The starting design is an antibody Fv whose position on its target, a bacterial nickel-type superoxide dismutase maturation protease, is uncertain: the prediction does not settle on how the two fit together. Every structure and effect described here is computed, not measured.

Target sequence: MRVTGASMLPTLRAGDEVFVDPRAYRHRLPQPGEIVVAWHPYQSDLKLIKRVATITADGDCFLASDNPAEGSDSRAFGAVPSQRLIGKVTSRRGASG

Starting design: VH: EVQLVESGGGLVQPGGSLRLSCAASGFSISSYWIHWVRQAPGKGLEWVASISSDLGQTYYADSVKGRFTISADTSKNTAYLQMNSLRAEDTAVYYCARRGDSRRYGHGAMAYWGQGTLVTVSS VL: DIQMTQSPSSLSASVGDRVTITCRASQSVYDFLAWYQQKPGKAPKLLIYSASTLQSGVPSRFSGSRSGTDFTLTISSLQPEDFATYYCQQVFTLPPTFGQGTKVEIK

Predicted structure:
């Protein structure tokens, strides 16, 4: 998966490729600090890459951008149900060229 | 309709054990977390434990960790709280609870509660 | 853990009074705040979730608001059935901590 936008700066830059384990969350929730890919709760066909800031008291994921200036995360759209998680980001490869 | 019914409370001596049940109807416990919340006589509410039976994940308050075990039997649609090494301070009404029906924003307020079961730990 | 400090611990009021109960979180919980009503011998009843959203079936005289980490439950005109104990709870993170409660008594 290729990163677009600036929400995960400085951790991930636009053009980086990330590797996603789609099985990471079949039998567990994320730990805080993990980077996940999820479906946007309101925009069809939009995937998000965000860091899990916390797991809420009923098991939803409060997602945060690593870029402090970027607020298009759970501060705006609320916590995301675990059913919307696509997978865990396990590694990245920077854009070469 | 959504209903939760606790049972298994009673009088037990310090150091003893007791198992509480939370029988659910109107929904599958595999679709929602089940929470245990207790209230000592004349005191406030205290969260005790939670289970996601679908994910097999359990969570405990520090005050009960290592002594209490939350579990679920989805074939009986029932959650359990096994309480071991009971202390006087565990005396309380124990409620089970579930969040409201909406999953869109994941704001997990406890909309459904049982009527509670009393556990008294006294020598 | 996030502490929820609720005030006052008790109050006396008359039917028709406007009642305000406050709850302060020790750190941000955003809008992940619930209010409950509890009568003696009964389970808590959810009044408000998401800080300001009224639960279905709850009378419109109840309202909730947030300013930063300060949350307010308001009863605009107290009714006889509103004499109870009220609790706030943050549901932002585990453990989902409650305030210590506010008992509303008849004057």
């Amino acid at each position: 998966m290729r990163v677009t936008g600036a929400s995960m700066l400085p951790t991930l830059r636009a053009g980086d490729e990330v590797f996603v384990d789609p099985r990471a969350y079949r039998h567990r929730l994320p730990q805080p600090g993990e980077i996940v890919v999820a479906w946007h709760p309101y925009q069809s066909d939009l995937k998000l890459i965000k860091r899990v800031a916390t797991i809420t008291a009923d098991g939803d994921c409060f997602l945060a951008s690593d870029n402090p200036a970027e607020g298009s995360d759970s501060r705006a759209f609320g916590a995301v149900p675990s059913q919307r998680l696509i997978g865990k980001v396990t590694s990245r490869r920077g854009a070469s060229g | 309709e959504v209903q939760l019914v606790e049972s298994g409370g009673g009088l037990v001596q310090p150091g003893g054990s007791l198992r509480l049940s939370c029988a659910a109807s109107g929904f599958s416990i595999s679709s929602y977390w089940i929470h245990w919340v207790r209230q000592a006589p004349g005191k406030g509410l205290e969260w005790v434990a939670s289970i996601s039976s679908d994910l097999g994940q359990t969570y405990y308050a520090d005050s009960v960790k290592g002594r209490f075990t939350i579990s679920a039997d989805t074939s009986k649609n029932t959650a359990y709280l096994q309480m071991n090494s009971l202390r006087a301070e565990d005396t309380a009404v124990y409620y089970c609870a579930r969040r409201g029906d909406s999953r869109r924003y994941g704001h997990g307020a406890m909309a459904y509660w049982g009527q509670g079961t009393l556990v008294t730990v006294s020598s | 853990d996030i502490q929820m400090t609720q005030s006052p611990s008790s109050l006396s009021a008359s039917v028709g009074d406007r009642v305000t109960i406050t709850c302060r979180a020790s750190q941000s919980v955003y809008d992940f705040l619930a209010w409950y009503q509890q009568k003696p011998g009964k389970a808590p009843k959810l009044l408000i979730y998401s800080a300001s959203t009224l639960q279905s079936g709850v009378p419109s005289r109840f309202s909730g608001s947030r300013s930063g980490t300060d949350f307010t439950l308001t009863i605009s005109s107290l009714q006889p059935e509103d004499f109870a104990t009220y609790y706030c709870q943050q549901v932002f993170t585990l453990p989902p901590t409650f305030g210590q409660g506010t008992k509303v008594e008849i004057k």

Residues are numbered sequentially along each chain, not by an antibody convention. Each trial is compared with the parent, the best design up to that point.

In trial 1, with heavy-chain leucine 55 to glycine and light-chain phenylalanine 32 to leucine, the binder is predicted to grip the target about as well as the parent. The substitutions remove a side chain from CDR-H2 and an aromatic ring from CDR-L1. Neither design can be placed reliably on the target, and the starting design remains the parent.

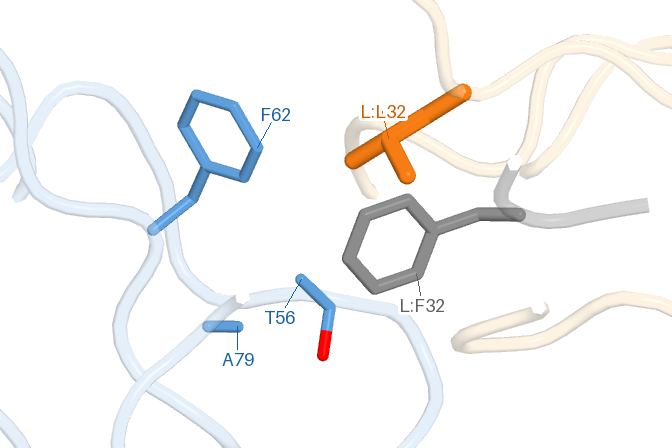
Light-chain phenylalanine 32 (gray) to leucine (orange), with target Thr56, Phe62 and Ala79 in blue. In every panel, a dashed line is a polar contact in that particular model; the text goes by what most predictions agree on, which may be fewer bonds.

Trial 2 pairs heavy-chain arginine 103 to leucine with light-chain phenylalanine 92 to histidine, which worsens predicted binding. CDR-H3 loses a positive charge, and CDR-L3 receives a smaller, more polar ring. There are no dependable contacts to explain the loss, and it cannot be assigned to either substitution.

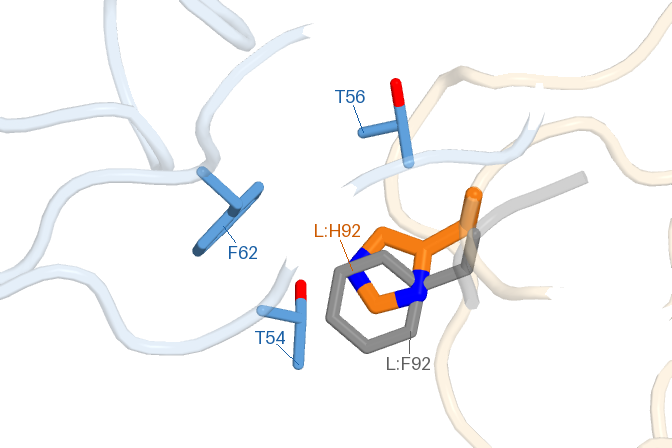
Light-chain phenylalanine 92 to histidine, with target Thr54, Thr56 and Phe62.

Following heavy-chain tyrosine 59 to serine and heavy-chain arginine 104 to tyrosine in trial 3, the target is expected to be bound less well than by the parent. A ring is removed from CDR-H2, while another replaces a charge in CDR-H3. The binder's placement is still unresolved, so the cause is unclear.

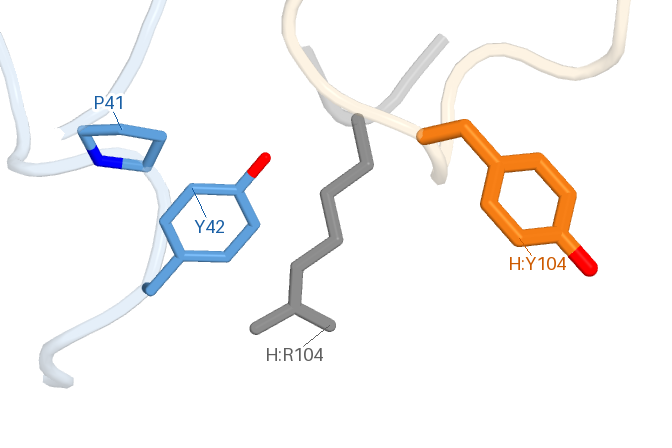
Heavy-chain arginine 104 to tyrosine, with target Pro41 and Tyr42.

Trial 4 changes heavy-chain leucine 55 to valine and heavy-chain glutamine 57 to tyrosine; relative to the parent, computed binding deteriorates. Both lie in CDR-H2, where one side chain shortens and the other becomes bulkier. Again, no reliable interface is available to show why.

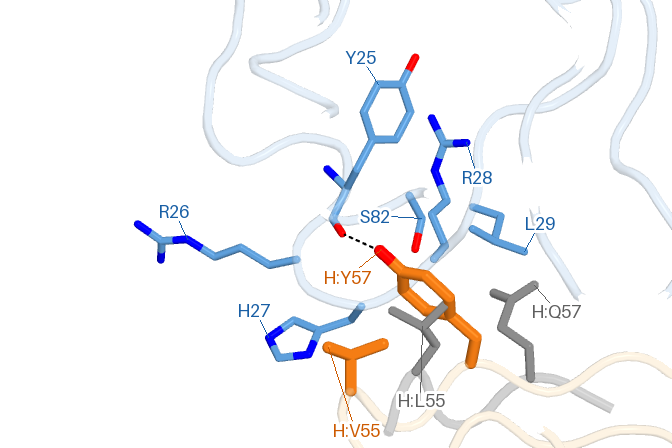
Heavy-chain leucine 55 to valine and glutamine 57 to tyrosine, with target Tyr25 through Leu29 and Ser82.

In trial 5, with light-chain phenylalanine 92 to isoleucine alone, the binder is predicted to grip the target less well. Isoleucine is also hydrophobic, but it is smaller and branches next to the backbone. This suggests that the size or flat shape of the ring matters, although neither design has a settled orientation in which to check.

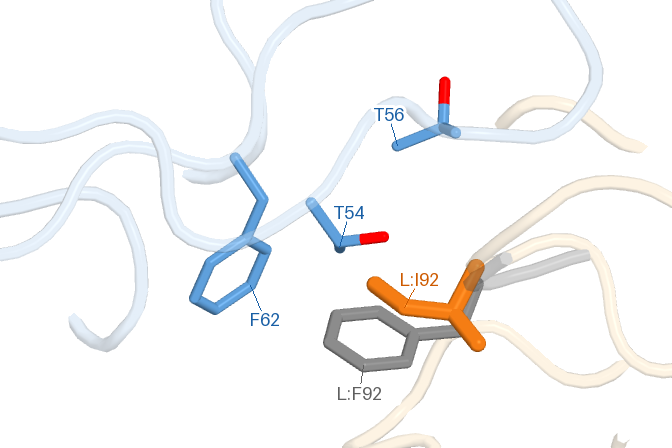
Light-chain phenylalanine 92 to isoleucine, with target Thr54, Thr56 and Phe62.

Trial 6 combines heavy-chain histidine 35 to tyrosine with light-chain phenylalanine 92 to isoleucine, which worsens modelled binding. The larger ring in CDR-H1 does not rescue the isoleucine variant, and its own effect cannot be separated out. The interface remains undefined, and the starting design is still the parent.

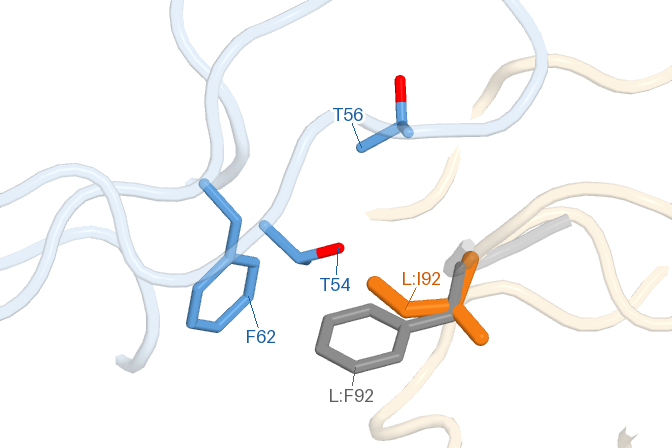
Light-chain phenylalanine 92 to isoleucine in trial 6, with target Thr54, Thr56 and Phe62.

Following heavy-chain glycine 108 to alanine in trial 7, the target is expected to be bound better than by the parent. The binder now takes a defined position, centred on the target's Ala57–Asp58 loop and the strands on either side. Heavy-chain Ala108, in CDR-H3, only grazes target Asp58, so direct contact explains little. Alanine allows fewer backbone conformations than glycine and may steady the loop in a useful shape. The substitution is carried forward.

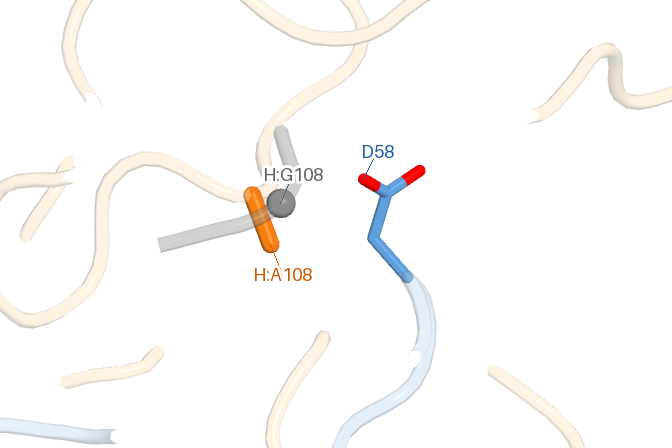
Heavy-chain glycine 108 to alanine, with target Asp58.

Trial 8 changes light-chain tyrosine 30 to lysine and light-chain threonine 93 to proline; relative to the new parent, predicted binding deteriorates sharply. In the parent, Tyr30 of CDR-L1 rests against target Phe62 and Arg75, and Thr93 of CDR-L3 hydrogen-bonds to target Thr54. The variant can no longer be placed with confidence. Lysine would trade a flat ring for a positive charge near an arginine, while proline removes the hydroxyl and constrains the backbone. Either could account for the loss, and neither is kept.

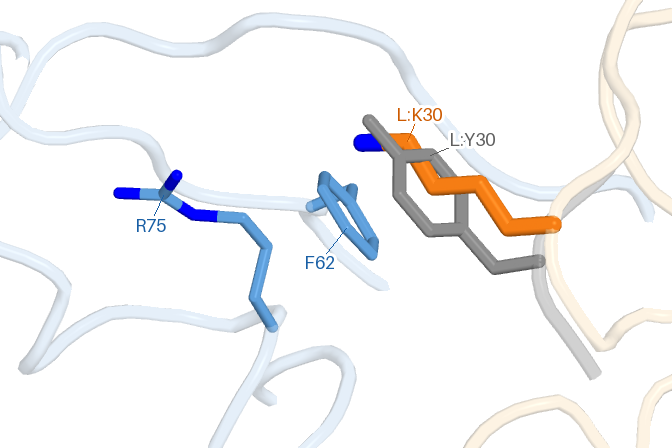
Light-chain tyrosine 30 to lysine, with the variant overlaid on the parent's pose beside target Phe62 and Arg75.

In trial 9, with light-chain phenylalanine 92 to leucine, the binder is predicted to grip the target far less well. The parent's ring lies against target Thr54 and Phe62, whereas the leucine variant has no settled position. Leucine and isoleucine have now each fallen short as single substitutions. Hydrophobicity alone therefore seems insufficient, and this patch probably suits a broad aromatic side chain. The phenylalanine stays.

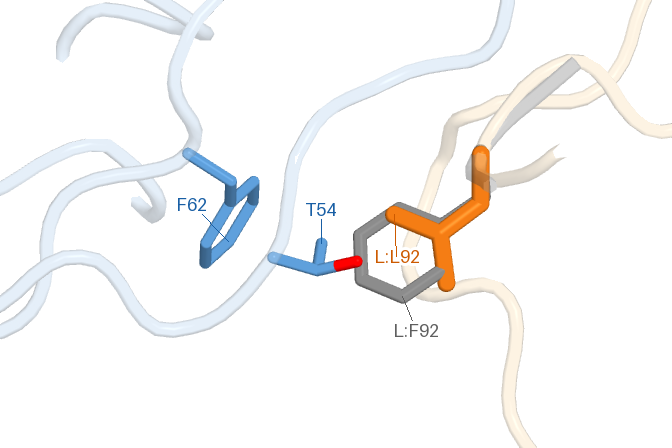
Light-chain phenylalanine 92 to leucine, with target Thr54 and Phe62.

Trial 10 introduces heavy-chain arginine 99 to lysine, which greatly worsens computed binding. In the parent, this CDR-H3 arginine lies against target Asp58 and forms salt bridges with both Asp58 and Asp60. With lysine, the orientation of the binder becomes uncertain. Since the charge is conserved, the likely difference is geometry: arginine's wide guanidinium group can span two carboxylates more readily than lysine's single amino group. The arginine is retained.

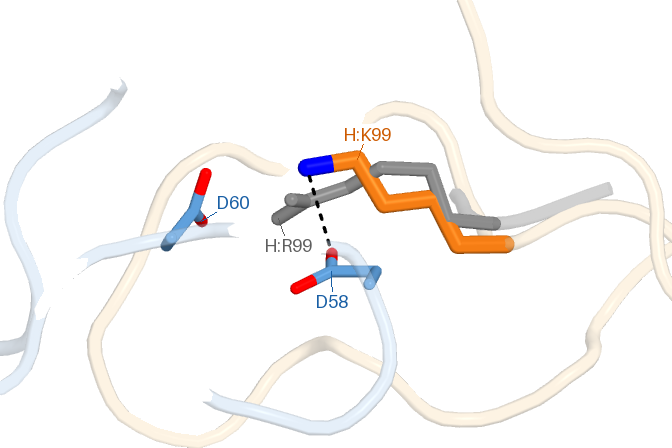
Heavy-chain arginine 99 to lysine, with target Asp58 and Asp60.

Following light-chain valine 91 to arginine and light-chain proline 96 to alanine in trial 11, the target is expected to be bound far better than by the parent. Both positions are in CDR-L3. Light-chain Val91 contributes only a backbone-to-backbone hydrogen bond with target Ala57. The arginine keeps that bond, lies against Ala57 and adds a salt bridge to target Asp58. Light-chain Ala96 only brushes Ala57, where the proline fits closely.

The heavy-chain contacts also shift. Heavy-chain Trp33 gains a hydrogen bond to the backbone of target Asp58, and heavy-chain Tyr105 settles against target Pro41 and Tyr42. Meanwhile, heavy-chain His35 loses its packing against Asp58, and heavy-chain Arg99 loses both salt bridges. The new arginine thus appears to take over as the charged partner of Asp58, although this trial does not separate its effect from that of the alanine. Both substitutions are carried forward.

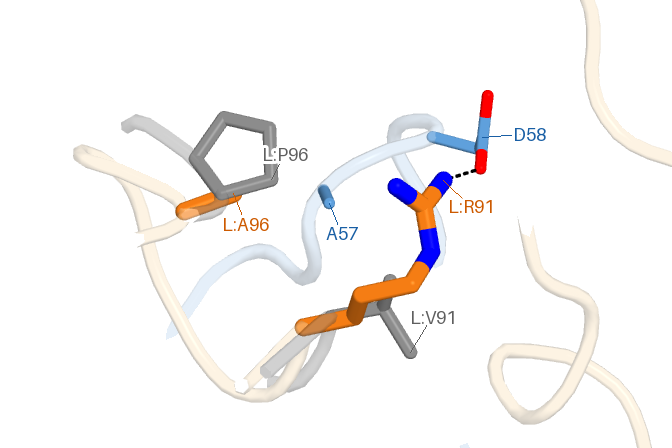
Light-chain valine 91 to arginine and proline 96 to alanine, with target Ala57 and Asp58.

Trial 12 changes heavy-chain aspartate 54 to serine and heavy-chain alanine 109 to glycine; relative to the parent, predicted binding improves. These positions, in CDR-H2 and CDR-H3 respectively, make no consistent contact with the target before or after, so contacts do not explain the gain. An indirect effect on charge or loop shape is possible. The double variant becomes the parent.

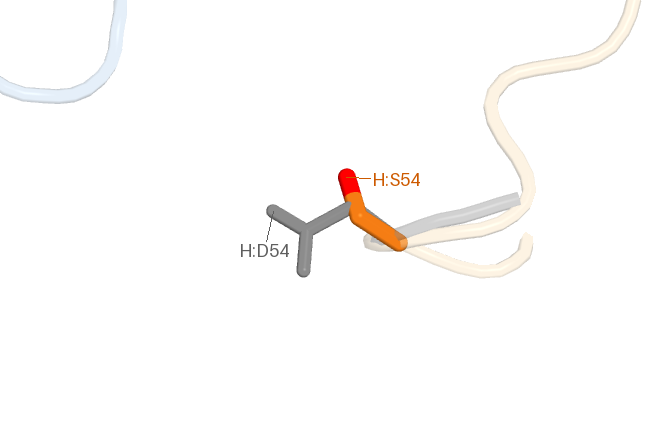
Heavy-chain aspartate 54 to serine, with no target residue near enough to be drawn.

In trial 13, with light-chain arginine 91 to proline and light-chain threonine 93 to alanine, the binder is predicted to grip the target much less well. The proline preserves the backbone hydrogen bond with target Ala57 but loses the packing there and the salt bridge to target Asp58. The alanine gives up threonine's hydrogen bond and close fit to target Thr54, and only skims Thr54 and Ile55. Heavy-chain Tyr105 also loses its packing against target Pro41 and Pro81, and the backbone of heavy-chain Gly106 no longer bonds to target Asp60. Disturbing CDR-L3 thus appears to loosen CDR-H3 as well. Neither substitution is kept.

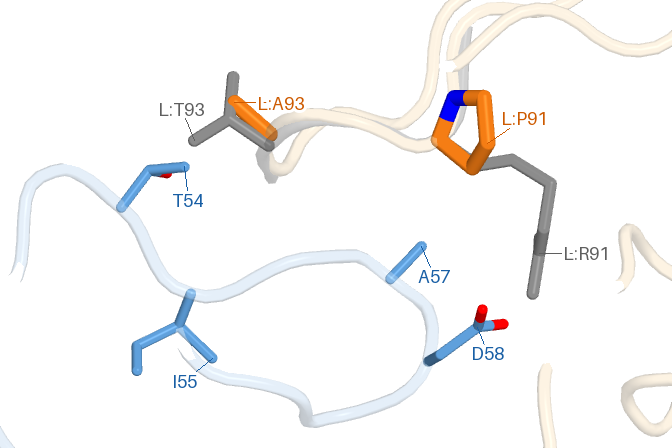
Light-chain arginine 91 to proline and threonine 93 to alanine, with target Thr54, Ile55, Ala57 and Asp58.

Trial 14 introduces light-chain arginine 91 to serine, which greatly worsens modelled binding. The backbone bond with target Ala57 survives, but the short, neutral side chain neither covers Ala57 nor forms a salt bridge with target Asp58. Heavy-chain Trp33 and His35 both lose their hydrogen bonds to Asp58, suggesting that the arginine helps hold that residue in place for its other partners. The parent is unchanged.

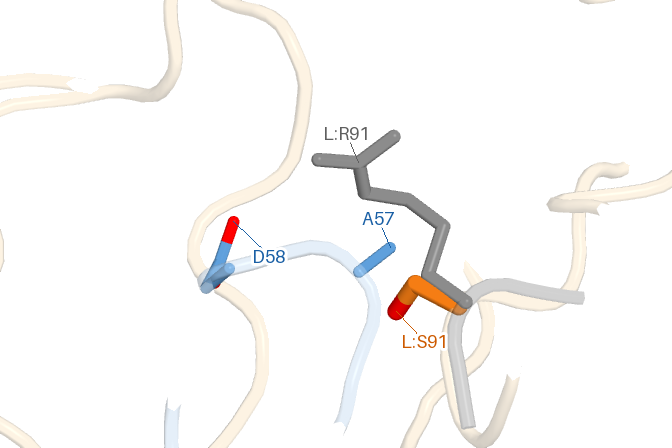
Light-chain arginine 91 to serine, with target Ala57 and Asp58.

Following heavy-chain leucine 55 to glutamate and heavy-chain arginine 99 to lysine in trial 15, the target is expected to be bound about as well as by the parent. The leucine contacts target His27 and Leu29. The glutamate keeps Leu29 and exchanges the His27 contact for a hydrogen bond to target Ser82, while heavy-chain Gln57 gains contact with Leu29. The lysine lies against target Asp58, as the arginine does.

The contrast with trial 10 is instructive. Heavy-chain Arg99 forms no salt bridges in this parent, which may be why lysine is now tolerated, although compensation by the glutamate cannot be excluded. The pair is not carried forward.

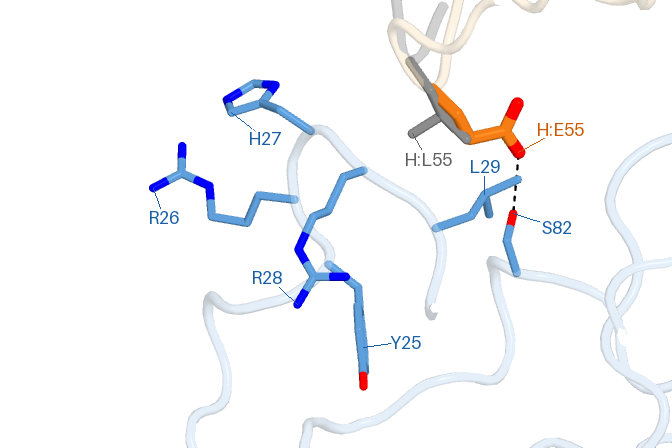
Heavy-chain leucine 55 to glutamate, with target His27, Leu29, Ser82 and neighbouring residues.

Trial 16 changes light-chain arginine 91 to threonine; relative to the parent, computed binding deteriorates sharply. Threonine retains both the backbone bond and the packing at target Ala57, but not the salt bridge to target Asp58. Heavy-chain Trp33 again loses its bond to the Asp58 backbone, and heavy-chain Tyr105 no longer rests against target Tyr42. Contact with Ala57 is apparently not enough, which points to arginine's charge and reach as the important features. The arginine stays.

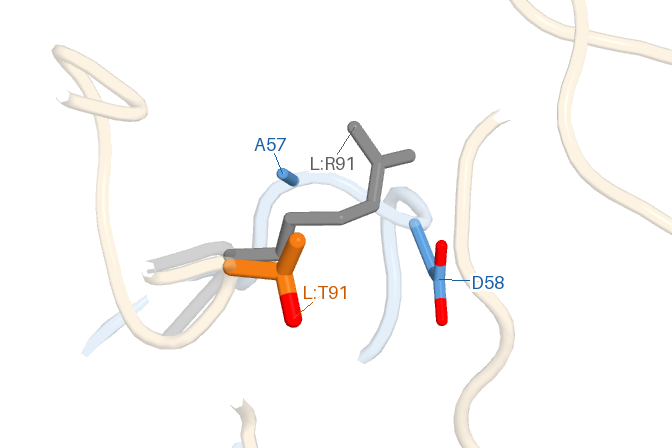
Light-chain arginine 91 to threonine, with target Ala57 and Asp58.

The best design overall is that of trial 12. It carries heavy-chain Ser54, Ala108 and Gly109 with light-chain Arg91 and Ala96. It is predicted to bind far better than the starting design, and its interface is modelled with confidence.

Final design: VH: EVQLVESGGGLVQPGGSLRLSCAASGFSISSYWIHWVRQAPGKGLEWVASISSSLGQTYYADSVKGRFTISADTSKNTAYLQMNSLRAEDTAVYYCARRGDSRRYGHAGMAYWGQGTLVTVSS VL: DIQMTQSPSSLSASVGDRVTITCRASQSVYDFLAWYQQKPGKAPKLLIYSASTLQSGVPSRFSGSRSGTDFTLTISSLQPEDFATYYCQQRFTLPATFGQGTKVEIK

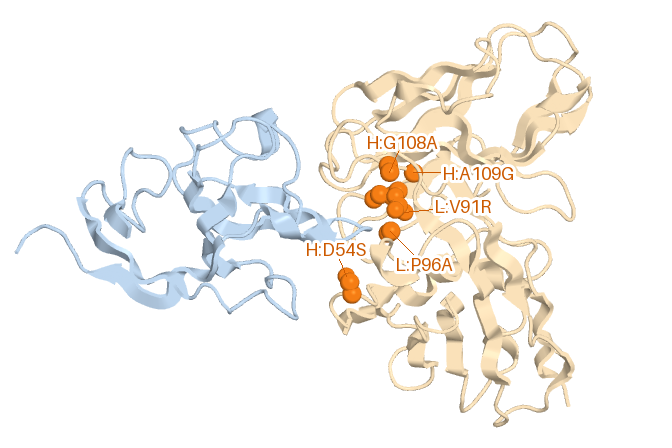
The whole final complex, with the target in pale blue, the binder in pale orange and the side chains that differ from the start as orange spheres.

The predictions favor a binder that surrounds target Ala57 and Asp58 with both chains. Light-chain position 91 calls for arginine, whose long, positive side chain lies along Ala57 and pairs with Asp58. Heavy-chain Trp33 and His35 add hydrogen bonds to Asp58, and light-chain Leu94 provides hydrophobic contact with Ala57. Beside this centre, the favored design gathers the aromatic rings of light-chain Tyr30, Phe32 and Phe92 around target Phe62 and sets the small, polar light-chain Thr93 against target Thr54. Heavy-chain Tyr105 extends the interface over target Pro41, Tyr42 and Pro81, and alanine is preferred to glycine at heavy-chain position 108.

The predictions disfavor short, neutral replacements for light-chain Arg91, aliphatic replacements for light-chain Phe92, and the combination of light-chain Lys30 and Pro93. Heavy-chain position 99 appears to need arginine when it bridges target Asp58 and Asp60, so even a conservative substitution is best judged by what the residue does in the current parent.